# Fitting antibody loops to a HEPN domain surface

A surface that mixes charged side chains, hydrophobic patches and exposed backbone poses a chemical problem: a binder must cover the oily parts while compensating the polar groups for the water they lose. The target here, a HEPN domain-containing protein from Alphaproteobacteria, presented such a surface of helices and loops to an antibody Fv. All structures and binding effects were computed rather than measured, and could be mistaken.

Target sequence: MVAVADEYRLSASLLLRNGRPREPRSRAPFRMVAIHAVELYLNAFLLHSGHAAGQVRGLQHNLAARADLACEFGLSLRKRTREHLHAMARSREFLITRYVPSGTSLSEINRLQATLAEVAQKVSAAI

Starting Fv: VH: EVQLVESGGGLVQPKGSLKLSCAASGFTSNVLASNWVRQAPGKGLEWVARIFSKKNEYATYYADSVKDRFTISRDDSQSMLYLQMNNLKTEDTAMYYCVRRSVIKRRGGGPSVDYYWGQGTLVTVSA VL: DIQMTQSTSSLSASLGDRVTISCRASQDISFLLNWYQQKPDGTVKVLIYYISNLLSGVPSRFSGSGSGTDYSLTISNLEQEDIATYFCQQDLNAPPTFGGGTKLEIK

Computed backbone of the complex, before any changes:
């Protein structure tokens, strides 16, 4: 699971570099792939902690529930990262980035990069 | 033999304050999250607050009914959990329980989950 | 917040009966459903976590089932010590919330 998440994280980096700063829509592929990578890292940690694959899949795209459960089983996440995962879940950013990638409900690029980097590092170190 | 012992309950007037304590002993693994749960006389159980471990910067969550009036805290060096209750109302009258979950690693597998409840301490808010 | 509803507040049954206690969530709670037993003296213990996993020391006559929004606790071969109030609880999202409880009495 972590190996697949790593591939999505690498792809997110490539998509970010291919985005054009003056064209916000050009960052939509980065956002979608980065959010998915975060979900996959959290899935990998939950599976490592002993949760069944069907249980993890049943959480759907709820990043807040994933983060809270992972932290309850020992994943270390900084306060800002946890708050960001909750904000994305509340706004349903995973849906917005697929259909309407604009507006004030989208995360800042730097925030999403920081969240992905931390989740990747912390999950990889814990597994 | 795991034990959780609450103390600090008593009779208090409305708008008064109390600080509840929960002493823990006998835990052989890390305690990652701790909770307060209450039960009003003749009523059901209501979750009050949760605090995570140092790994999560002691992040806290509160029920809406107690938010901004109650503060959960912990002292890991003394194995203590606290609930500071301010601006108490008659509807805060309840038995207050300390609840801890701990993760026990198993050979060749992921963690198992143990749940522990204290005996409770009674808080009565009456004019 | 996720509301947990136990539509039956009180049940009476005879020793040896099979009893089923129902719990409904206001939205899908996946697998994050627990059951608690509160004895008449006020002591509380966890019976079941994650829908159907019995904690150590819980008799095998207790079982849990359900998915999505609908969950059940079943007690087969009811015994005197099973006199208690039973609560379901979701832990998917903060705040974790409990059902209103079902008081089980034995005739």
């Amino acid at each position: 699971m972590v190996a697949v998440a790593d591939e999505y994280r690498l792809s997110a980096s490539l998509l970010l570099r291919n985005g054009r700063p003056r064209e916000p829509r050009s960052r939509a592929p980065f956002r979608m792939v980065a959010i998915h990578a975060v979900e996959l890292y959290l899935n990998a940690f939950l599976l490592h902690s002993g949760h069944a694959a069907g249980q993890v899949r049943g959480l759907q795209h709820n990043l807040a529930a994933r983060a809270d459960l992972a932290c309850e089983f020992g994943l270390s996440l900084r306060k800002r990262t946890r708050e960001h995962l909750h904000a994305m879940a509340r706004s349903r950013e995973f849906l917005i980035t697929r259909y309407v990638p604009s507006g004030t409900s989208l995360s800042e690029i730097n925030r999403l990069q920081a969240t992905l980097a931390e989740v990747a590092q912390k999950v990889s170190a814990a597994i | 033999e795991v034990q959780l012992v609450e103390s600090g309950g008593g009779l208090v007037q409305p708008k008064g304050s109390l600080k509840l304590s929960c002493a823990a002993s006998g835990f052989t693994s890390n305690v990652l999250a701790s909770n307060w749960v209450r039960q009003a006389p003749g009523k059901g159980l209501e979750w009050v607050a949760r605090i995570f471990s140092k790994k999560n910067e002691y992040a806290t969550y509160y029920a809406d009914s107690v938010k901004d009036r109650f503060t959960i805290s912990r002292d890991d060096s003394q194995s203590m959990l606290y609930l500071q209750m301010n601006n108490l109302k008659t509807e805060d009258t309840a038995m207050y329980y300390c609840v801890r979950r701990s993760v026990i690693k198993r050979r060749g597998g992921g963690p198992s989950v143990d749940y522990y409840w204290g005996q409770g301490t009674l808080v009565t808010v009456s004019a | 917040d996720i509301q947990m509803t136990q539509s039956t507040s009180s049940l009476s049954a005879s020793l040896g009966d099979r009893v089923t206690i129902s719990c409904r969530a206001s939205q899908d709670i996946s697998f994050l459903l627990n059951w608690y037993q509160q004895k008449p003296d006020g002591t509380v213990k966890v019976l079941i976590y994650y829908i159907s996993n019995l904690l150590s020391g819980v008799p095998s006559r207790f079982s849990g089932s359900g998915s999505g929004t609908d969950y059940s606790l079943t007690i087969s071969n009811l015994e005197q010590e099973d006199i208690a109030t039973y609560f379901c609880q979701q832990d998917l999202n903060a705040p974790p919330t409990f059902g209103g409880g079902t008081k089980l009495e034995i005739k």

H: and L: mark the binder's heavy and light chains, each numbered sequentially, and target residues carry no prefix. Each trial altered the working design, meaning the best so far.

## CDR-L1 and CDR-H3

Trial 1 made the change L:Phe31→Met, replacing a ring that lay against His51, Gln55, Leu59 and Leu69. Predicted affinity went down, so phenylalanine stayed. Methionine packed only against Gly58, the binder shifted, and L:Tyr50 lost its hydrogen bond to His51. A broad ring probably spanned this partly hydrophobic patch better than a thin, flexible chain.

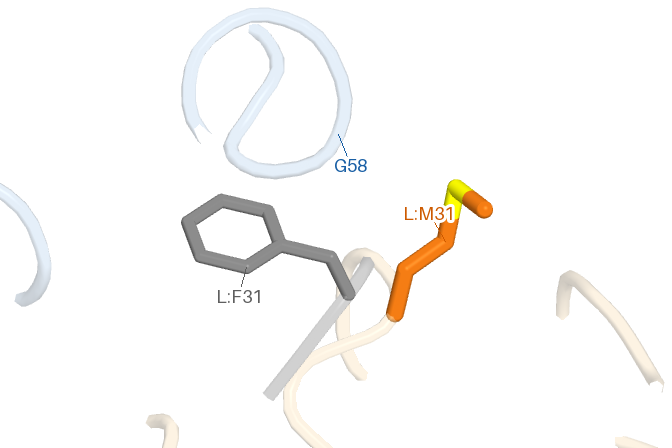
L:Phe31→Met near Gly58, with the old side chain gray, the new one orange and target residues blue. In every panel, a dashed line is a polar contact in that particular model; the text counts only contacts that most of the models share.

Trial 2 tested H:Lys105→Pro in CDR-H3, where lysine had no lasting target contact. With this change, the binder was predicted to hold the target more firmly, and proline was kept. It rested against Ser49, although H:Val113 lost contact with Phe73. Proline restricts the backbone, so it may have steadied the loop as well as adding contact.

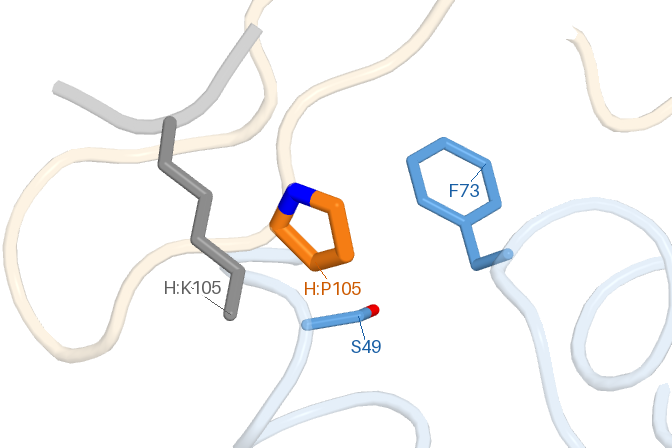
H:Lys105→Pro with Ser49 and Phe73.

Trial 3 combined H:Ile104→Lys/L:Ser30→Ala. The isoleucine had no consistent partner, while the serine hydrogen-bonded to the Gly58 backbone. I'd call the pair a winner for predicted binding, and both were carried forward. Yet lysine found no stable contact, and alanine only brushed Gly58 and Leu59. The contacts did not explain the gain, and neither change could be credited alone.

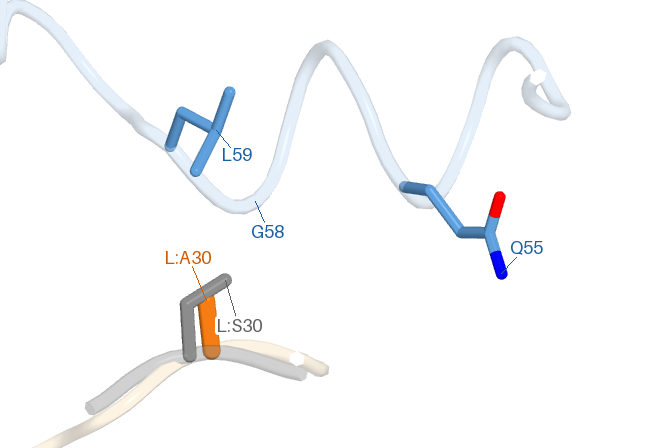
L:Ser30→Ala with Gln55, Gly58 and Leu59.

## CDR-H3 and its light-chain neighbors

Trial 4 made H:Ser112→Thr at a CDR-H3 position without a regular target partner. The computed outcome was no real change in binding, so serine remained. Threonine did not engage the target either, and its extra methyl group presumably had nothing to cover.

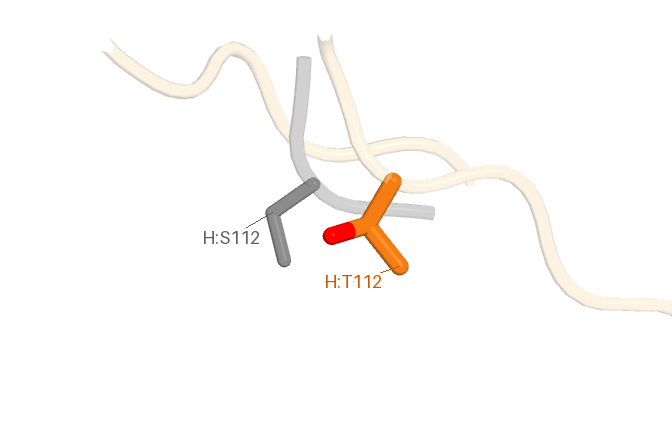
H:Ser112→Thr, with no target residue close enough to show.

Trial 5 tested L:Ala94→Tyr in CDR-L3, where alanine made no sustained contact. Put simply, the binder was expected to stick much as before, and the change was set aside. Tyrosine grazed Asp68 and His86 while L:Leu92 left Ala65, perhaps an even trade.

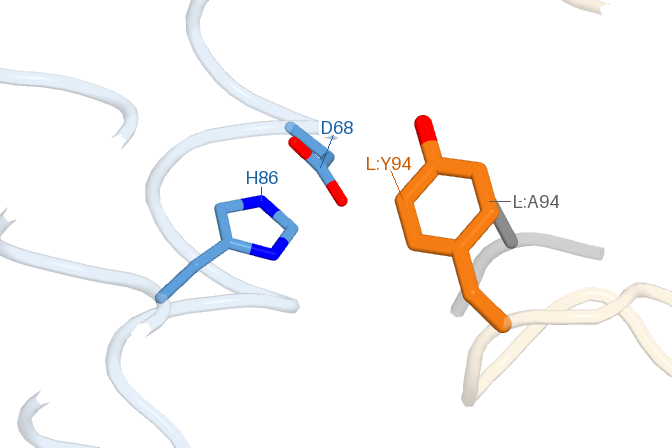
L:Ala94→Tyr with Asp68 and His86.

Trial 6 made H:Gly110→Pro, replacing a CDR-H3 residue that lightly touched Gly50. Predicted affinity was flat, and glycine stayed. Proline made the same faint contact, so restricting the backbone apparently did not help everywhere in this loop.

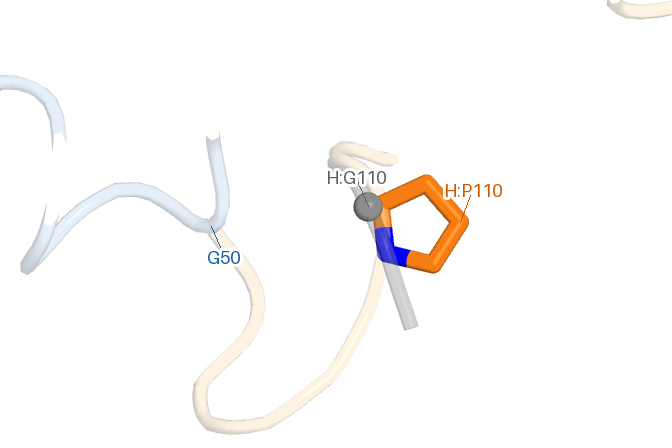
H:Gly110→Pro beside Gly50.

Trial 7 combined H:Arg101→Tyr/L:Tyr50→Leu. The CDR-H3 arginine formed a salt bridge with Glu72, and the CDR-L2 tyrosine lay against His51 and hydrogen-bonded to it. With both changes, the binder was predicted to hold the target far less firmly, and the pair was dropped. No reliable bound arrangement emerged, so new contacts could not be read. Removing both polar interactions may have been responsible, but their effects were not separated.

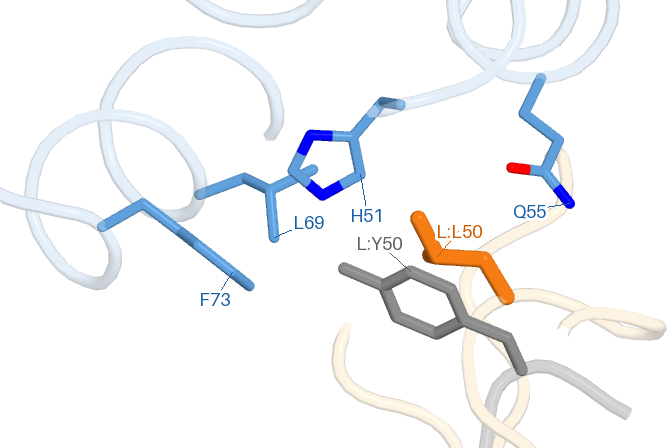
L:Tyr50→Leu with His51, Gln55, Leu69 and Phe73.

Trial 8 tested H:Val103→Ala/L:Ala94→Tyr. The CDR-H3 valine packed against Phe73, while the light-chain alanine still lacked a partner. I'd call this combination a predicted winner, and both entered the working design. H:Ala103 still met Phe73, and L:Tyr94 now lay against Asp68 and His86, hydrogen-bonding to the aspartate. Since tyrosine alone had been neutral, the smaller heavy-chain residue mattered, either by itself or perhaps by letting the tyrosine settle closer.

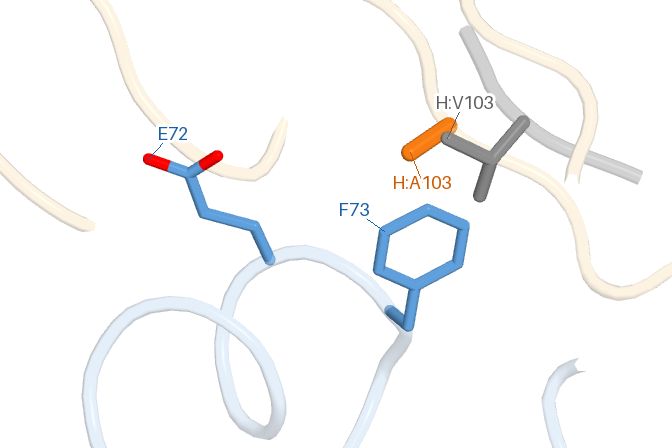
H:Val103→Ala with Glu72 and Phe73.

## CDR-H2 against helix and loop

Trial 9 made H:Asn56→Tyr. Asparagine touched Cys71 and Arg82 and hydrogen-bonded to the backbone of Leu75 and Leu77. The outcome was a large loss of predicted binding, so asparagine stayed. Tyrosine packed against Cys71, Leu77 and Arg82 and hydrogen-bonded to Arg82, but the backbone bonds disappeared, as did the bond from L:Tyr94 to Asp68. A compact amide, able to both donate and accept hydrogen bonds, probably matched the exposed loop as a bulky ring could not.

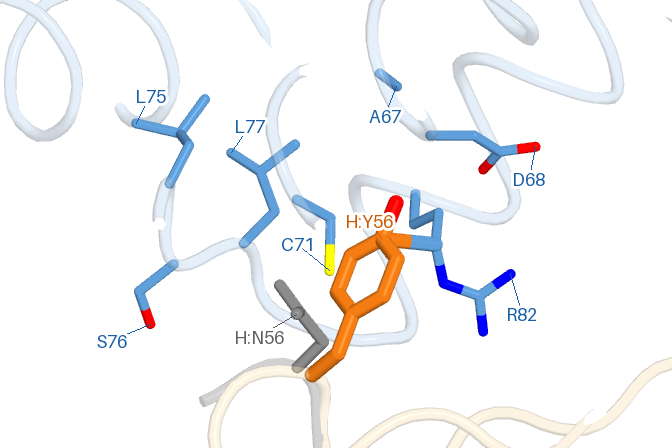
H:Asn56→Tyr among Cys71, Leu75, Leu77 and Arg82.

Trial 10 tested H:Phe52→Val, replacing a ring that contacted Asp68, Cys71, Glu72 and Arg82. Put simply, the modelled binder stuck less tightly, and phenylalanine was retained. Valine made no persistent contact and was likely too short. Even charged residues have carbon stems on which a ring can rest.

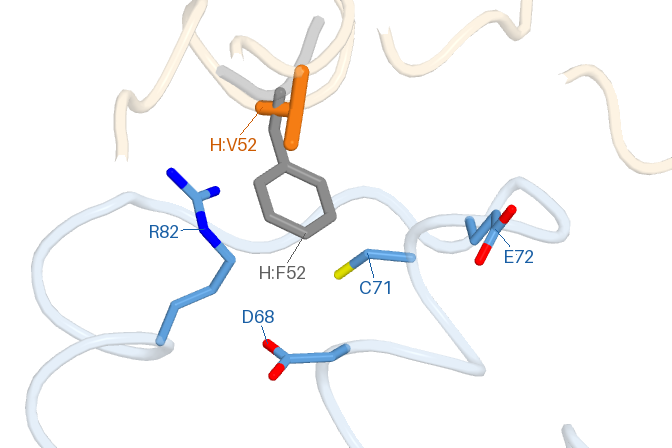
H:Phe52→Val with Asp68, Cys71, Glu72 and Arg82.

Trial 11 made H:Arg50→Thr, where arginine only skimmed Asp68 and Glu72. Predicted affinity fell, and the change was discarded. Threonine had no stable contact, H:Phe52 came away from Asp68, and L:Tyr94 lost its hydrogen bond there. Arginine may have offset the negative charge of this patch, which requires no tight packing, or supported its neighbors.

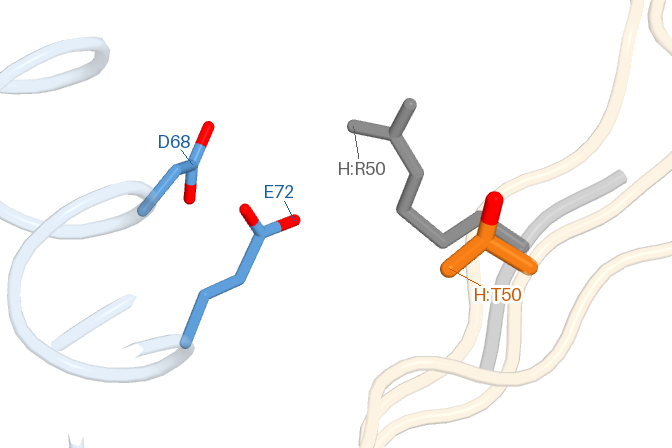
H:Arg50→Thr with Asp68 and Glu72.

## The heavy chain around Glu72

Trial 12 tested H:Leu32→His in CDR-H1, where leucine sat against Glu72 and Phe73. With histidine, the binder was predicted to hold the target more firmly, and this became the working design. Histidine packed against Glu72 and Gly74, while H:Pro105 gained contact with His48. A flat, polar ring may have better suited this junction of helix and loop.

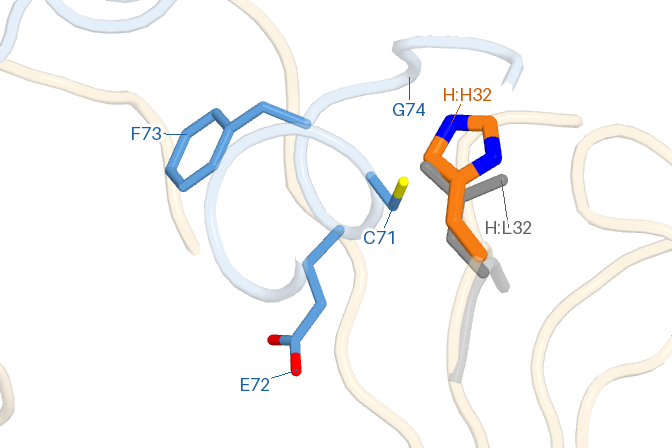
H:Leu32→His with Cys71, Glu72, Phe73 and Gly74.

Trial 13 combined H:Ala33→Ile/H:Ser53→Thr. The alanine touched Glu72, whereas the CDR-H2 serine had no regular partner. I'd call the pair neutral for predicted binding, and neither was kept. Isoleucine still met Glu72, and threonine remained unengaged. H:Ala103 reached Glu72 and L:Leu32 reached Leu69, but H:His32 lost its packing and H:Arg50 lost the salt bridge it had by then formed with Glu72. Gains and losses plausibly cancelled.

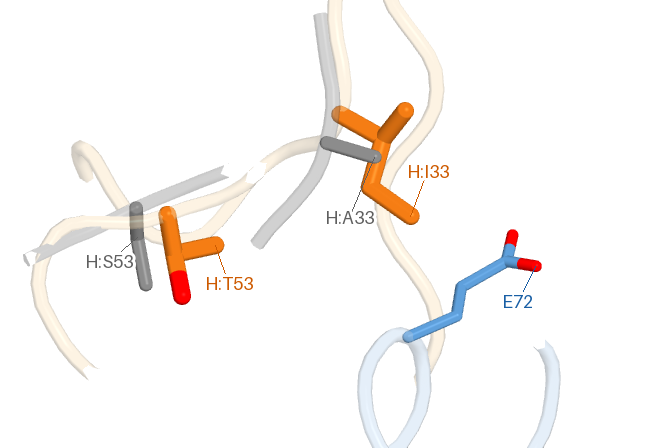
H:Ala33→Ile/H:Ser53→Thr with Glu72.

Trial 14 made H:His32→Asn/H:Arg101→Val, replacing the ring against Glu72 and Gly74 and an arginine salt-bridged to Glu72. The predicted outcome was no real change in binding, so the working design stood. Valine made no lasting contact, but asparagine packed against Glu72 and hydrogen-bonded to its backbone. Either that bond compensated, or this salt bridge contributed little.

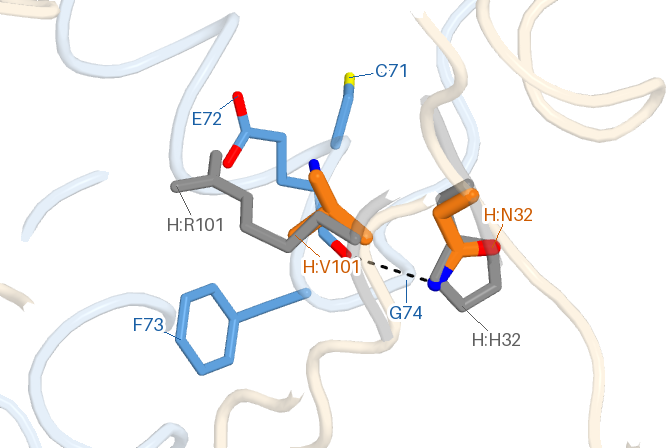
H:His32→Asn/H:Arg101→Val with Cys71, Glu72, Phe73 and Gly74.

## The middle of CDR-H3

Trial 15 tested H:Arg107→Ser, where arginine had no consistent target contact. Put simply, the binder was predicted to stick as before, and arginine remained. Serine was equally unengaged, suggesting that this charge mattered little to the interface.

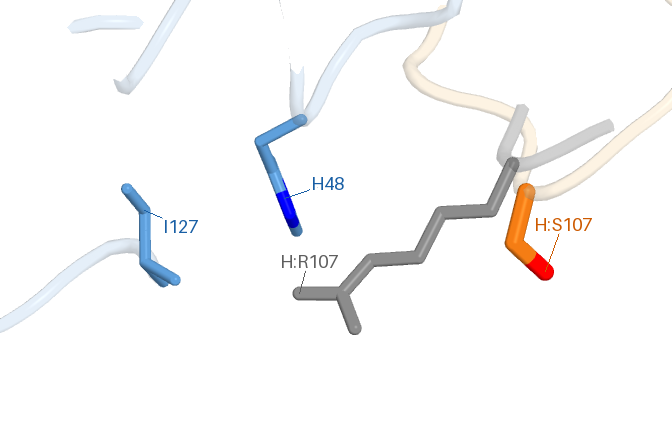
H:Arg107→Ser with His48 and Ile127.

Trial 16 made H:Lys104→Thr, where lysine now brushed Ser49 and Phe73. Computed affinity stayed level, and lysine was retained. Threonine brushed the same residues, and H:Pro105 gained contact with Phe73. The position apparently did not require a positive charge.

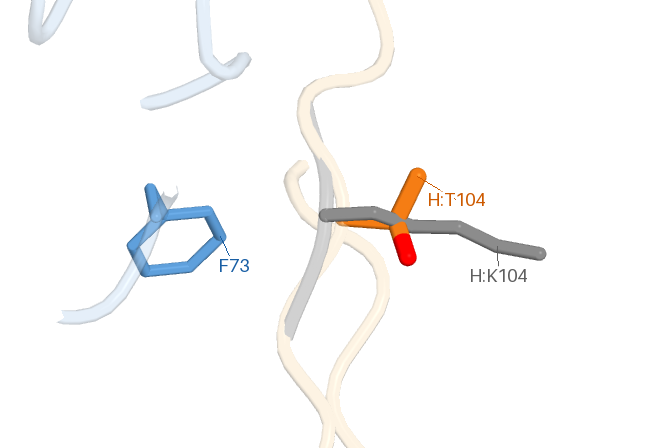
H:Lys104→Thr beside Phe73.

## The interface as a whole

The best design came from trial 12 and was predicted to bind far better than the start, in a confidently modelled complex. It carried H:Leu32→His/H:Val103→Ala/H:Ile104→Lys/H:Lys105→Pro/L:Ser30→Ala/L:Ala94→Tyr.

Final Fv: VH: EVQLVESGGGLVQPKGSLKLSCAASGFTSNVHASNWVRQAPGKGLEWVARIFSKKNEYATYYADSVKDRFTISRDDSQSMLYLQMNNLKTEDTAMYYCVRRSAKPRRGGGPSVDYYWGQGTLVTVSA VL: DIQMTQSTSSLSASLGDRVTISCRASQDIAFLLNWYQQKPDGTVKVLIYYISNLLSGVPSRFSGSGSGTDYSLTISNLEQEDIATYFCQQDLNYPPTFGGGTKLEIK

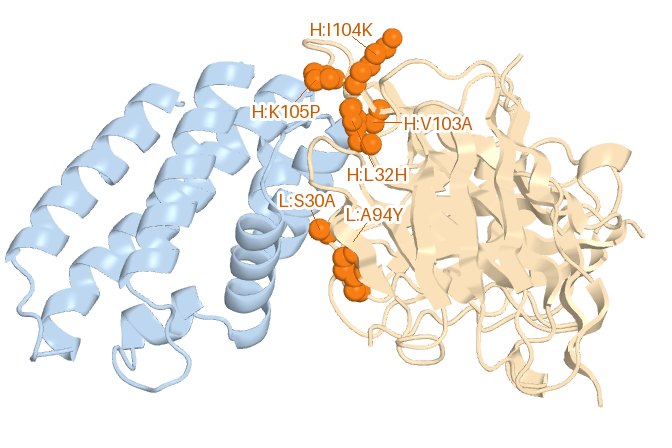
The final complex, with the target pale blue, the binder pale orange and side chains differing from the start as orange spheres.

Around Asp68, Glu72 and the following loop, the predictions favored a polar ring at H:32, a long basic side chain at H:50, an aromatic ring at H:52 and, especially, a small amide at H:56 to pair with the target's backbone. Near Ser49 they favored proline at H:105, and over Leu59 and Leu69 an aromatic ring at L:31. Alanine at H:103, against Phe73, was favored together with tyrosine at L:94, against Asp68 and His86.

The predictions argued against a bulky ring at H:56, giving up the rings at H:52 or L:31, a short neutral residue at H:50, and replacing H:Arg101 and L:Tyr50 together. They were largely indifferent to the single changes tried at H:104, H:107, H:110 and H:112, where the binder made little or no contact.